User: The target is a peptidase A2 domain-containing protein from Alphaproteobacteria.

Target sequence: MRALTVLFAIVLSGCASQVLNSYVGKPVTEAMLDYGAPSNVIDLEDGRRAYQWTIHDTGTVAVPTTSTATVYGAGGTATAFGQSTSYVPYSETCVYTLTASQQGKAWIVDGFRKPRLACE

Starting nanobody, numbered sequentially: QVQLQESGGGLVQAGGSLRLSCVASGRLDDDYVMVWFRQAPGKERKFVAAIFEERIRYAESVKGRFTISRDNAKNTVHLQMNSLKPEDTAVYYCHSVNSITGDSYWGKGTQVTVSS

Predicted complex (target, then binder):
Amino acid sequence: MRALTVLFAIVLSGCASQVLNSYVGKPVTEAMLDYGAPSNVIDLEDGRRAYQWTIHDTGTVAVPTTSTATVYGAGGTATAFGQSTSYVPYSETCVYTLTASQQGKAWIVDGFRKPRLACE
Amino acid sequence: QVQLQESGGGLVQAGGSLRLSCVASGRLDDDYVMVWFRQAPGKERKFVAAIFEERIRYAESVKGRFTISRDNAKNTVHLQMNSLKPEDTAVYYCHSVNSITGDSYWGKGTQVTVSS
Repeated sequence: MRALTVLFAIVLSGCASQVLNSYVGKPVTEAMLDYGAPSNVIDLEDGRRAYQWTIHDTGTVAVPTTSTATVYGAGGTATAFGQSTSYVPYSETCVYTLTASQQGKAWIVDGFRKPRLACE
Repeated sequence: QVQLQESGGGLVQAGGSLRLSCVASGRLDDDYVMVWFRQAPGKERKFVAAIFEERIRYAESVKGRFTISRDNAKNTVHLQMNSLKPEDTAVYYCHSVNSITGDSYWGKGTQVTVSS
């Protein structure tokens, strides 16, 4: 009998995944109270629903830039080091998904989709 | 279909108070999550407060200063805003979410301006 070695990689869940996981077992209205209307509600083939919130994150990120220069003088040459900062625009669209099962009138969160790493 | 209309905005000095109202034209019952958002010029819309049944949420920046309340008999949600700061200057939007269907509606907004 072959022993199946299952490596449990302790994947450090990102902050968004921890927040999404915190809704499991709660009514989906808890997320609506925190974030407002979902952007999308999808009925799944198995009778569950997916609730999605779309967040547009835009701004700039500082990118340090190192430069060097040769300085000439009476004693010879020297290297000067300079730093500057470039501001690079970014735009991210992040979709956060909770899945839910119906229990009576309420929809109870039973899972989530792990978001893209950039959205953690 | 629900139509939402905000009122009660205006100009107020820092430290003052305003009471916003959101009146719904359709039936607004216990099945709706009611949310206040605000949007400062050139910024994204930000969550302020929400109410569903007896459950209430506030943004950290407004806790202790703002109070959300609901009057189902009048199809109205209120936002009592105390100890106002210049940073509270924004257009305030009422938002409703049907907790059963997920259908949502936005009001047209009301301007709040807090002078220093």

Reply: Every structure and outcome here is computed, with designs judged at their predicted interfaces rather than measured.

User: The binder's Asp31, in CDR1, forms a salt bridge with target Lys105. Does Asp31→Gln bind more tightly or more loosely than the starting design, our reference?

Reply: Neither; it is predicted to bind about as well, so the reference stays. Gln31 makes no lasting contact, which suggests the salt bridge contributes little.

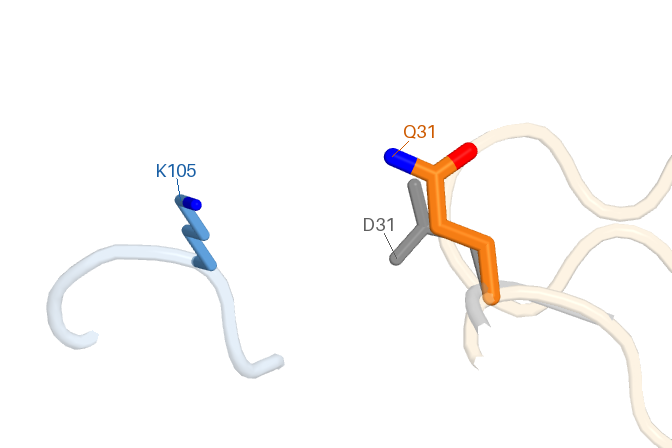
Asp31→Gln near target Lys105, with the old side chain gray, the new one orange and target residues blue. Throughout, dashed lines are the polar contacts of just the one model drawn; the text follows the consensus of the predictions, so the two can differ.

User: Binder Val33, also in CDR1, rests against target Met32 and Leu33. Is Val33→Leu better, worse or a tie?

Reply: A predicted tie, so it is not kept. The leucine meets the same two residues, while binder Ala50 loses contact with target Leu33. The extra bulk seems to redistribute packing without improving it.

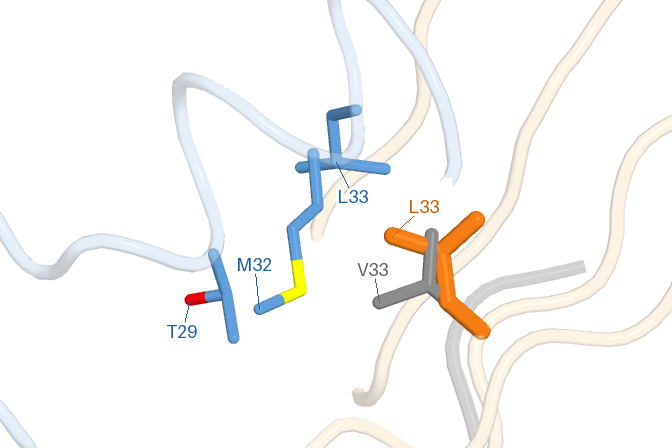
Val33→Leu beside target Thr29, Met32 and Leu33.

User: In CDR2, binder Phe52 lies against target Thr29 and Leu33. Does Phe52→Asn hold the target more firmly?

Reply: No, far less firmly in the prediction, which yields no reliable arrangement of the two proteins. A small polar amide probably cannot replace the ring's broad nonpolar cover of this helix.

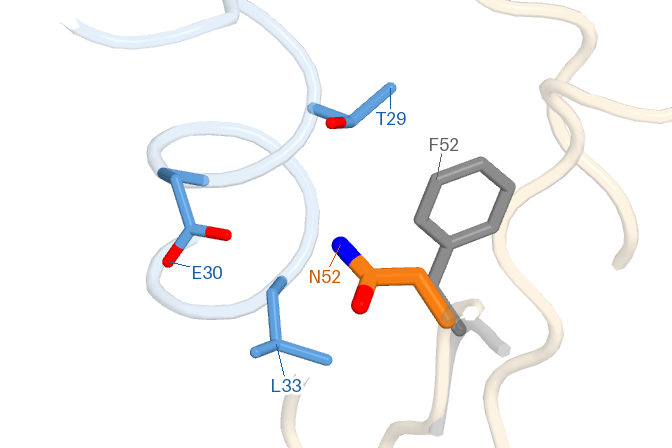
Phe52→Asn with target Thr29, Glu30 and Leu33.

User: Binder Arg57, in CDR2, pairs with target Glu30 and Asp34 and leans on Leu33. Binder Ile100, in CDR3, touches target Lys105 and makes a backbone hydrogen bond to Arg49. How do Arg57→Lys and Ile100→Arg together alter recognition?

Reply: Predicted recognition worsens greatly, and the binder's placement becomes uncertain. Lysine may span two carboxylates less well than arginine, and Arg100 would bring positive charge near target Lys105. Either swap could be responsible.

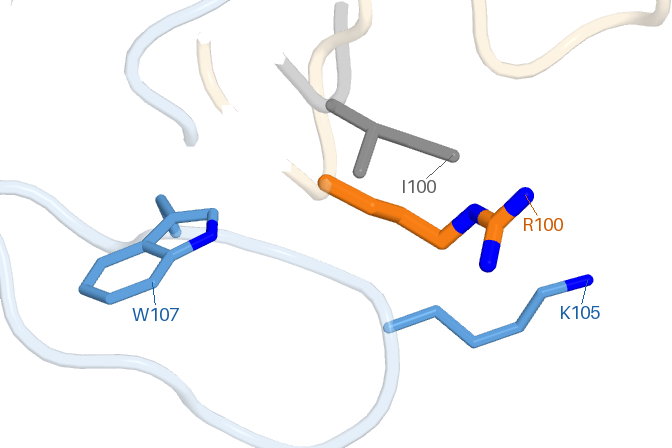
Ile100→Arg near target Lys105 and Trp107.

User: Binder Val35, in CDR1, has no consistent target contact. With Val35→Ile, is binding tightened or loosened?

Reply: Tightened, by the look of the model, and this variant becomes the reference. Ile35 reaches target Gly36. Glycine has no side chain, so the added carbon probably fills space over the exposed backbone.

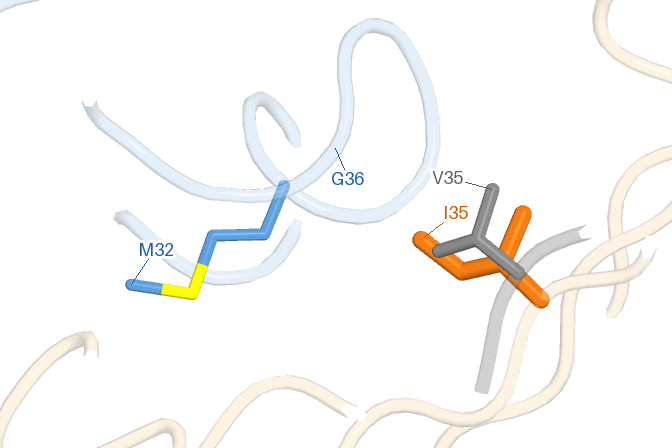
Val35→Ile beside target Met32 and Gly36.

User: Binder Ile51, in CDR2, only grazes target Leu33. Does Ile51→Phe bind more tightly or more loosely?

Reply: More loosely than the reference, by prediction. The ring still only grazes Leu33. Elsewhere, binder Val33, His95 and Val97 gain contacts with target Thr29, Ala37 and Met32 respectively, so the contacts do not explain the decline.

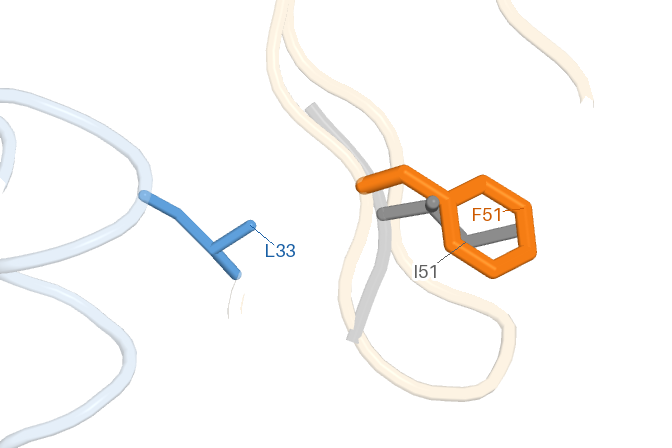
Ile51→Phe near target Leu33.

User: In CDR3, binder Val97 sits against target Ala37, and binder Ser99 brushes target Thr29 and Met32. How would you tag Val97→Thr with Ser99→Arg?

Reply: Far worse, as computed, with no trustworthy binding geometry. Threonine puts a hydroxyl into a nonpolar contact, and arginine may be too large for its spot, but their effects cannot be separated.

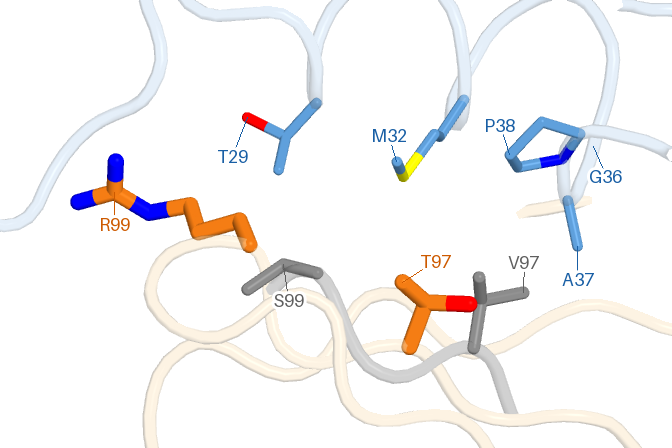
Val97→Thr and Ser99→Arg with target Thr29, Met32 and Ala37.

User: Back to binder Phe52, which covers target Thr29 and Leu33. Is the target held more firmly with Phe52→Gln?

Reply: No, the predicted hold is much weaker, and the model cannot place the binder with confidence. Glutamine is longer than asparagine yet fares similarly, suggesting that the ring's nonpolar surface matters more than reach.

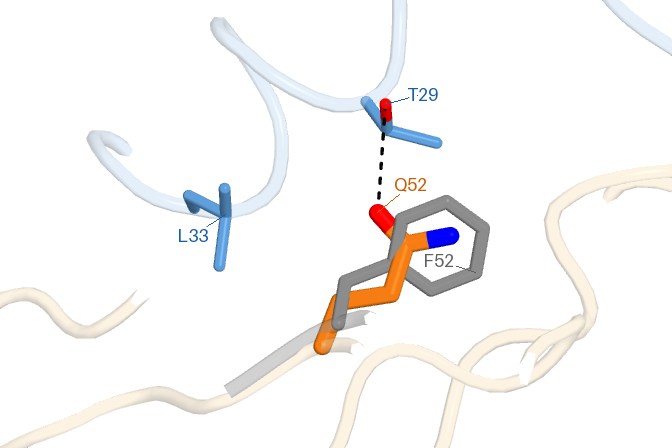
Phe52→Gln beside target Thr29 and Leu33.

User: Binder Ile35 contacts target Gly36, and binder His95, in CDR3, skims target Ala37. What do Ile35→Leu and His95→Ala do to recognition?

Reply: Predicted recognition is about unchanged, and the reference stands. Leu35 keeps the Gly36 contact, while Ala95 has no steady partner. Binder Val33 trades target Leu33 for Thr29, binder Val97 gains target Met32, and binder Ile100 adds a backbone hydrogen bond to target Trp107. Leucine seems an adequate filler and the histidine dispensable, though opposing effects could cancel.

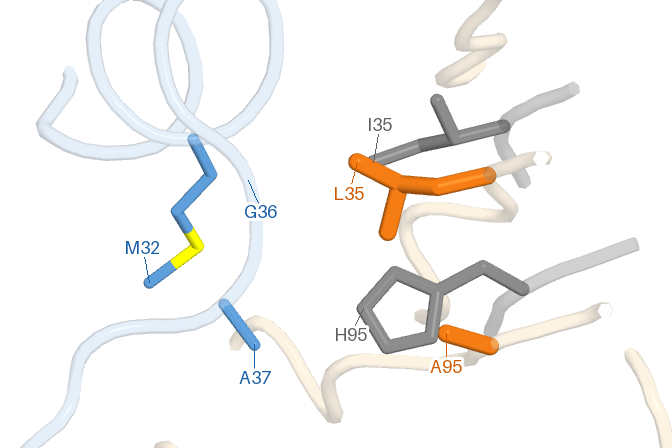
Ile35→Leu and His95→Ala with target Met32, Gly36 and Ala37.

User: Binder Ala50, in CDR2, nestles against target Leu33, and binder Val97 against target Ala37. Do Ala50→Ile and Val97→Leu tighten or loosen binding?

Reply: They loosen it greatly, judging by the prediction, and no convincing complex emerges. Both enlarge side chains already in contact, so crowding at either site is plausible.

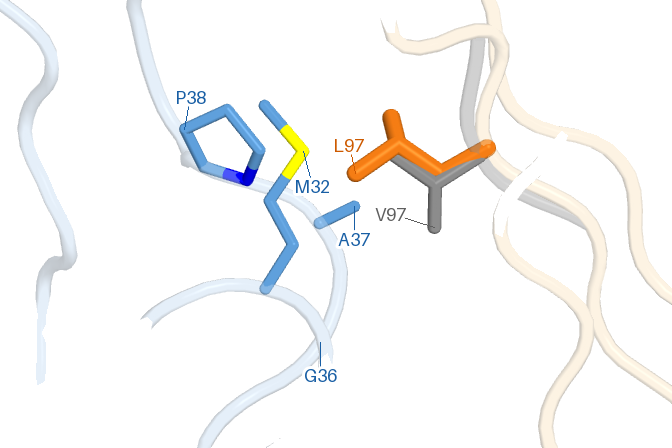
Val97→Leu laid onto the reference pose, with target Met32, Gly36, Ala37 and Pro38.

User: Does Ala50→Leu alone, at that same contact with target Leu33, bind more tightly or more loosely?

Reply: Far more loosely, the model predicts, again without a dependable placement. This single swap suggests that position 50 has room only for something small, which could also explain the preceding variant.

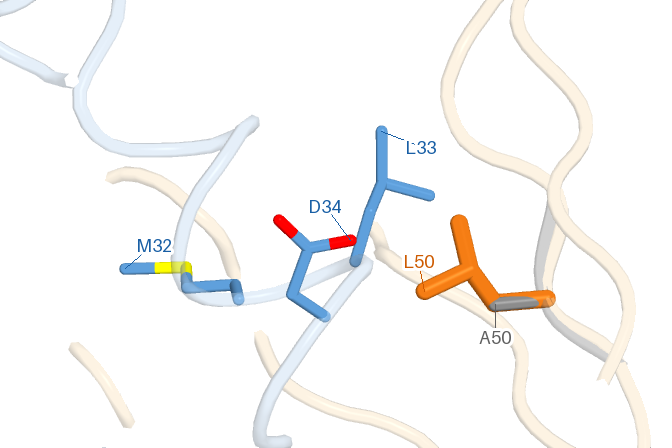
Ala50→Leu laid onto the reference pose, with target Met32, Leu33 and Asp34.

User: Binder Arg55, in CDR2, hydrogen-bonds to target Thr29, forms a salt bridge with Glu30 and lies along Leu33. Is Arg55→Asn better, worse or a tie?

Reply: Worse, in the prediction. Asn55 loses both polar links and hardly reaches Leu33, although binder Val97 picks up target Met32. The position appears to need length and positive charge.

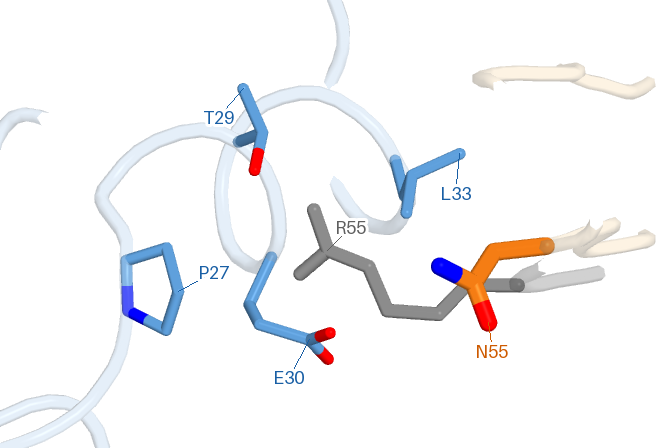
Arg55→Asn with target Thr29, Glu30 and Leu33.

User: In CDR3, binder Gly102 lightly touches target Ala37, Pro38 and Val41, and binder Ser104 just reaches target Ala37. Do Gly102→Ala and Ser104→Ile give a firmer hold?

Reply: Yes, the modelled hold is firmer, and both swaps enter the reference. Ala102 settles against target Val41, while Ile104 brushes Ala37 and Pro38. Binder Val33 again shifts from target Leu33 to Thr29, Val97 gains target Met32, and Ile100 bonds through its backbone to target Trp107; binder Arg55 loses its hydrogen bond to Thr29. Added nonpolar surface probably suits this patch, though neither swap can take the credit alone.

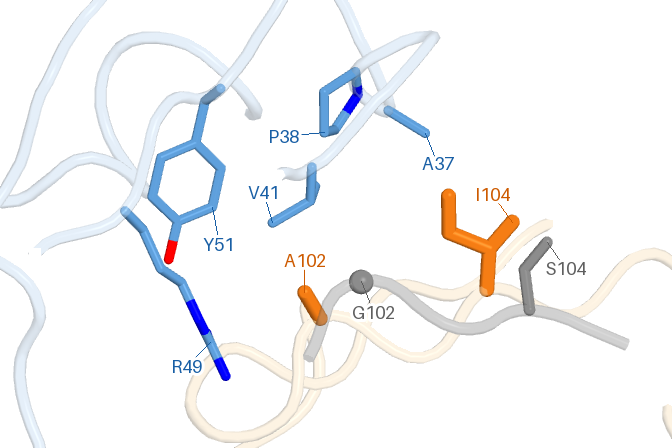
Gly102→Ala and Ser104→Ile with target Ala37, Pro38 and Val41.

User: Binder Arg55 still contacts target Glu30 and Leu33, while binder Ser99 now skims target Thr29 and Trp107. How do Arg55→Lys and Ser99→Thr alter recognition?

Reply: Predicted recognition improves, making this variant the reference. Lys55 preserves the Glu30 salt bridge and the Leu33 contact, and Thr99 fits against target Thr29, although binder Ile100 loses its bond to Trp107. Lysine retains the length and charge that asparagine lacked, and threonine's methyl may improve packing, but their shares are unknown.

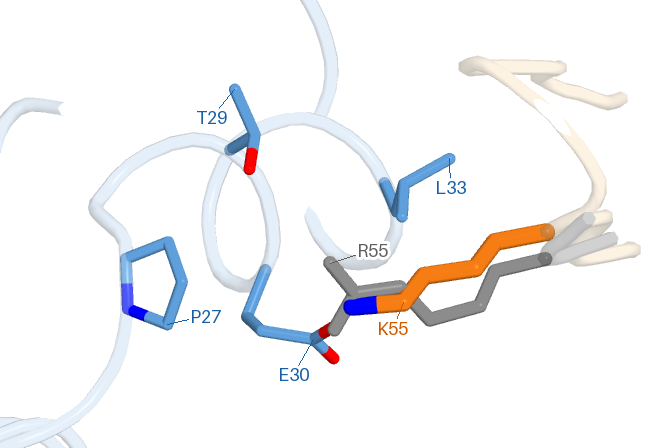
Arg55→Lys with target Thr29, Glu30 and Leu33.

User: Binder Arg57 bridges target Glu30 and Asp34 and rests on Leu33. With Arg57→Phe, is binding tightened or loosened?

Reply: Loosened severely, going by the prediction, which finds no credible docking position. A ring might cover Leu33 but cannot pair with either acid, so those salt bridges look central.

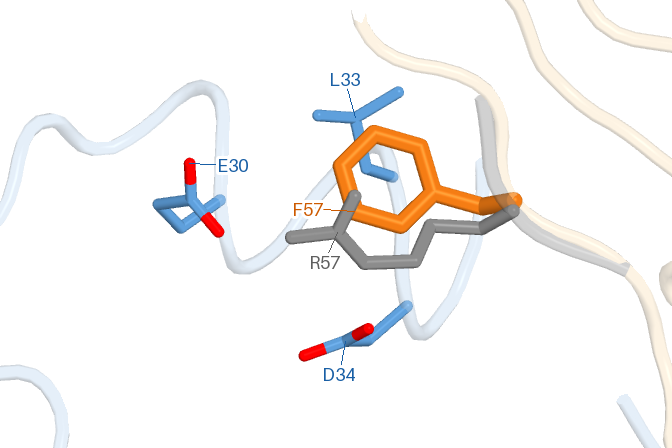
Arg57→Phe laid onto the reference pose, with target Glu30, Leu33 and Asp34.

User: Binder Val33 now touches target Thr29 and Met32, and binder Phe52 covers target Thr29 and Leu33. Is binding tighter or looser with Val33→Leu and Phe52→Tyr?

Reply: It is expected to be looser than the reference. The new leucine adds target Leu33 to its contacts, Tyr52 keeps the ring's partners, and binder Thr101 gains a backbone hydrogen bond to target Arg49. These contacts do not account for the loss. Val33→Leu tied earlier, which casts suspicion on tyrosine's hydroxyl, but that was in a different background.

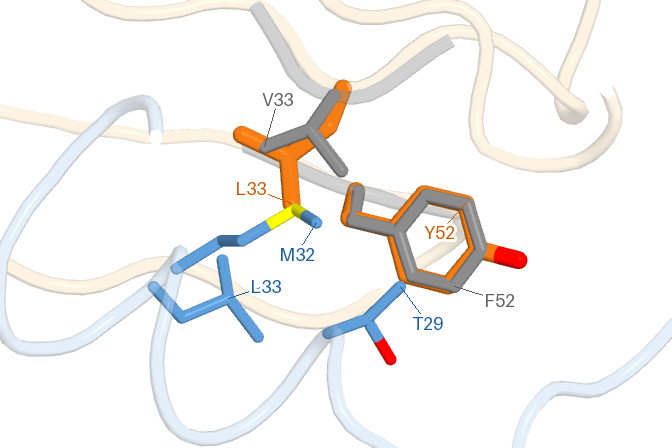
Val33→Leu and Phe52→Tyr with target Thr29, Met32 and Leu33.

User: Which design is best overall, and what does this target want from a binder?

Reply: The best carries Val35→Ile, Arg55→Lys, Ser99→Thr, Gly102→Ala and Ser104→Ile. It is predicted to bind far better than the start, with a confidently modelled interface.

Final sequence: QVQLQESGGGLVQAGGSLRLSCVASGRLDDDYVMIWFRQAPGKERKFVAAIFEEKIRYAESVKGRFTISRDNAKNTVHLQMNSLKPEDTAVYYCHSVNTITADIYWGKGTQVTVSS

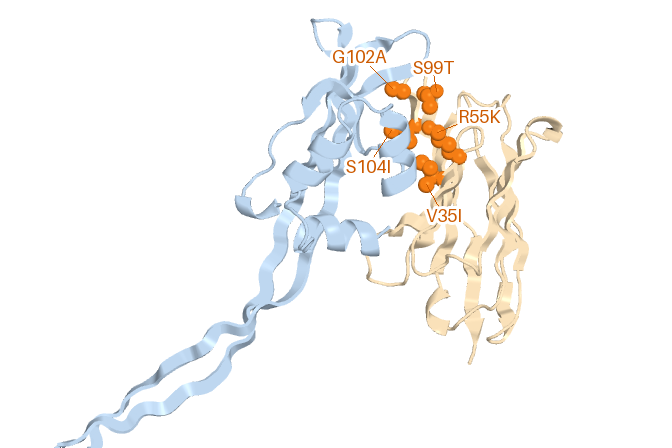
The final complex, with the target pale blue, the binder pale orange and side chains that differ from the start shown as orange spheres.

The predictions favor a binder that encloses target Leu33 and pairs with the neighboring acids. That means the ring of Phe52 over target Thr29 and Leu33, a small Ala50, Arg57 bridging target Glu30 and Asp34, and a long, positive residue at 55 reaching Glu30.

Around this core, they favor closely fitted, largely nonpolar contacts: binder Val33 and Thr99 on target Thr29, Ile35 and Val97 over target Gly36 and Ala37, Ala102 on target Val41, and Ile104 on target Pro38. Binder Ile100 supplies a backbone hydrogen bond to target Arg49. The binder's framework residues Phe37, Glu44 and Phe47 also touch the target but were never varied, and its Asp31 salt bridge appears optional.

The predictions argue against amides at binder position 52, bulk at 50, phenylalanine at 51 or 57, and a short neutral residue at 55. Lysine at 57, tyrosine at 52, threonine or leucine at 97, and arginine at 99 or 100 also warrant caution, though each fared poorly only alongside another swap.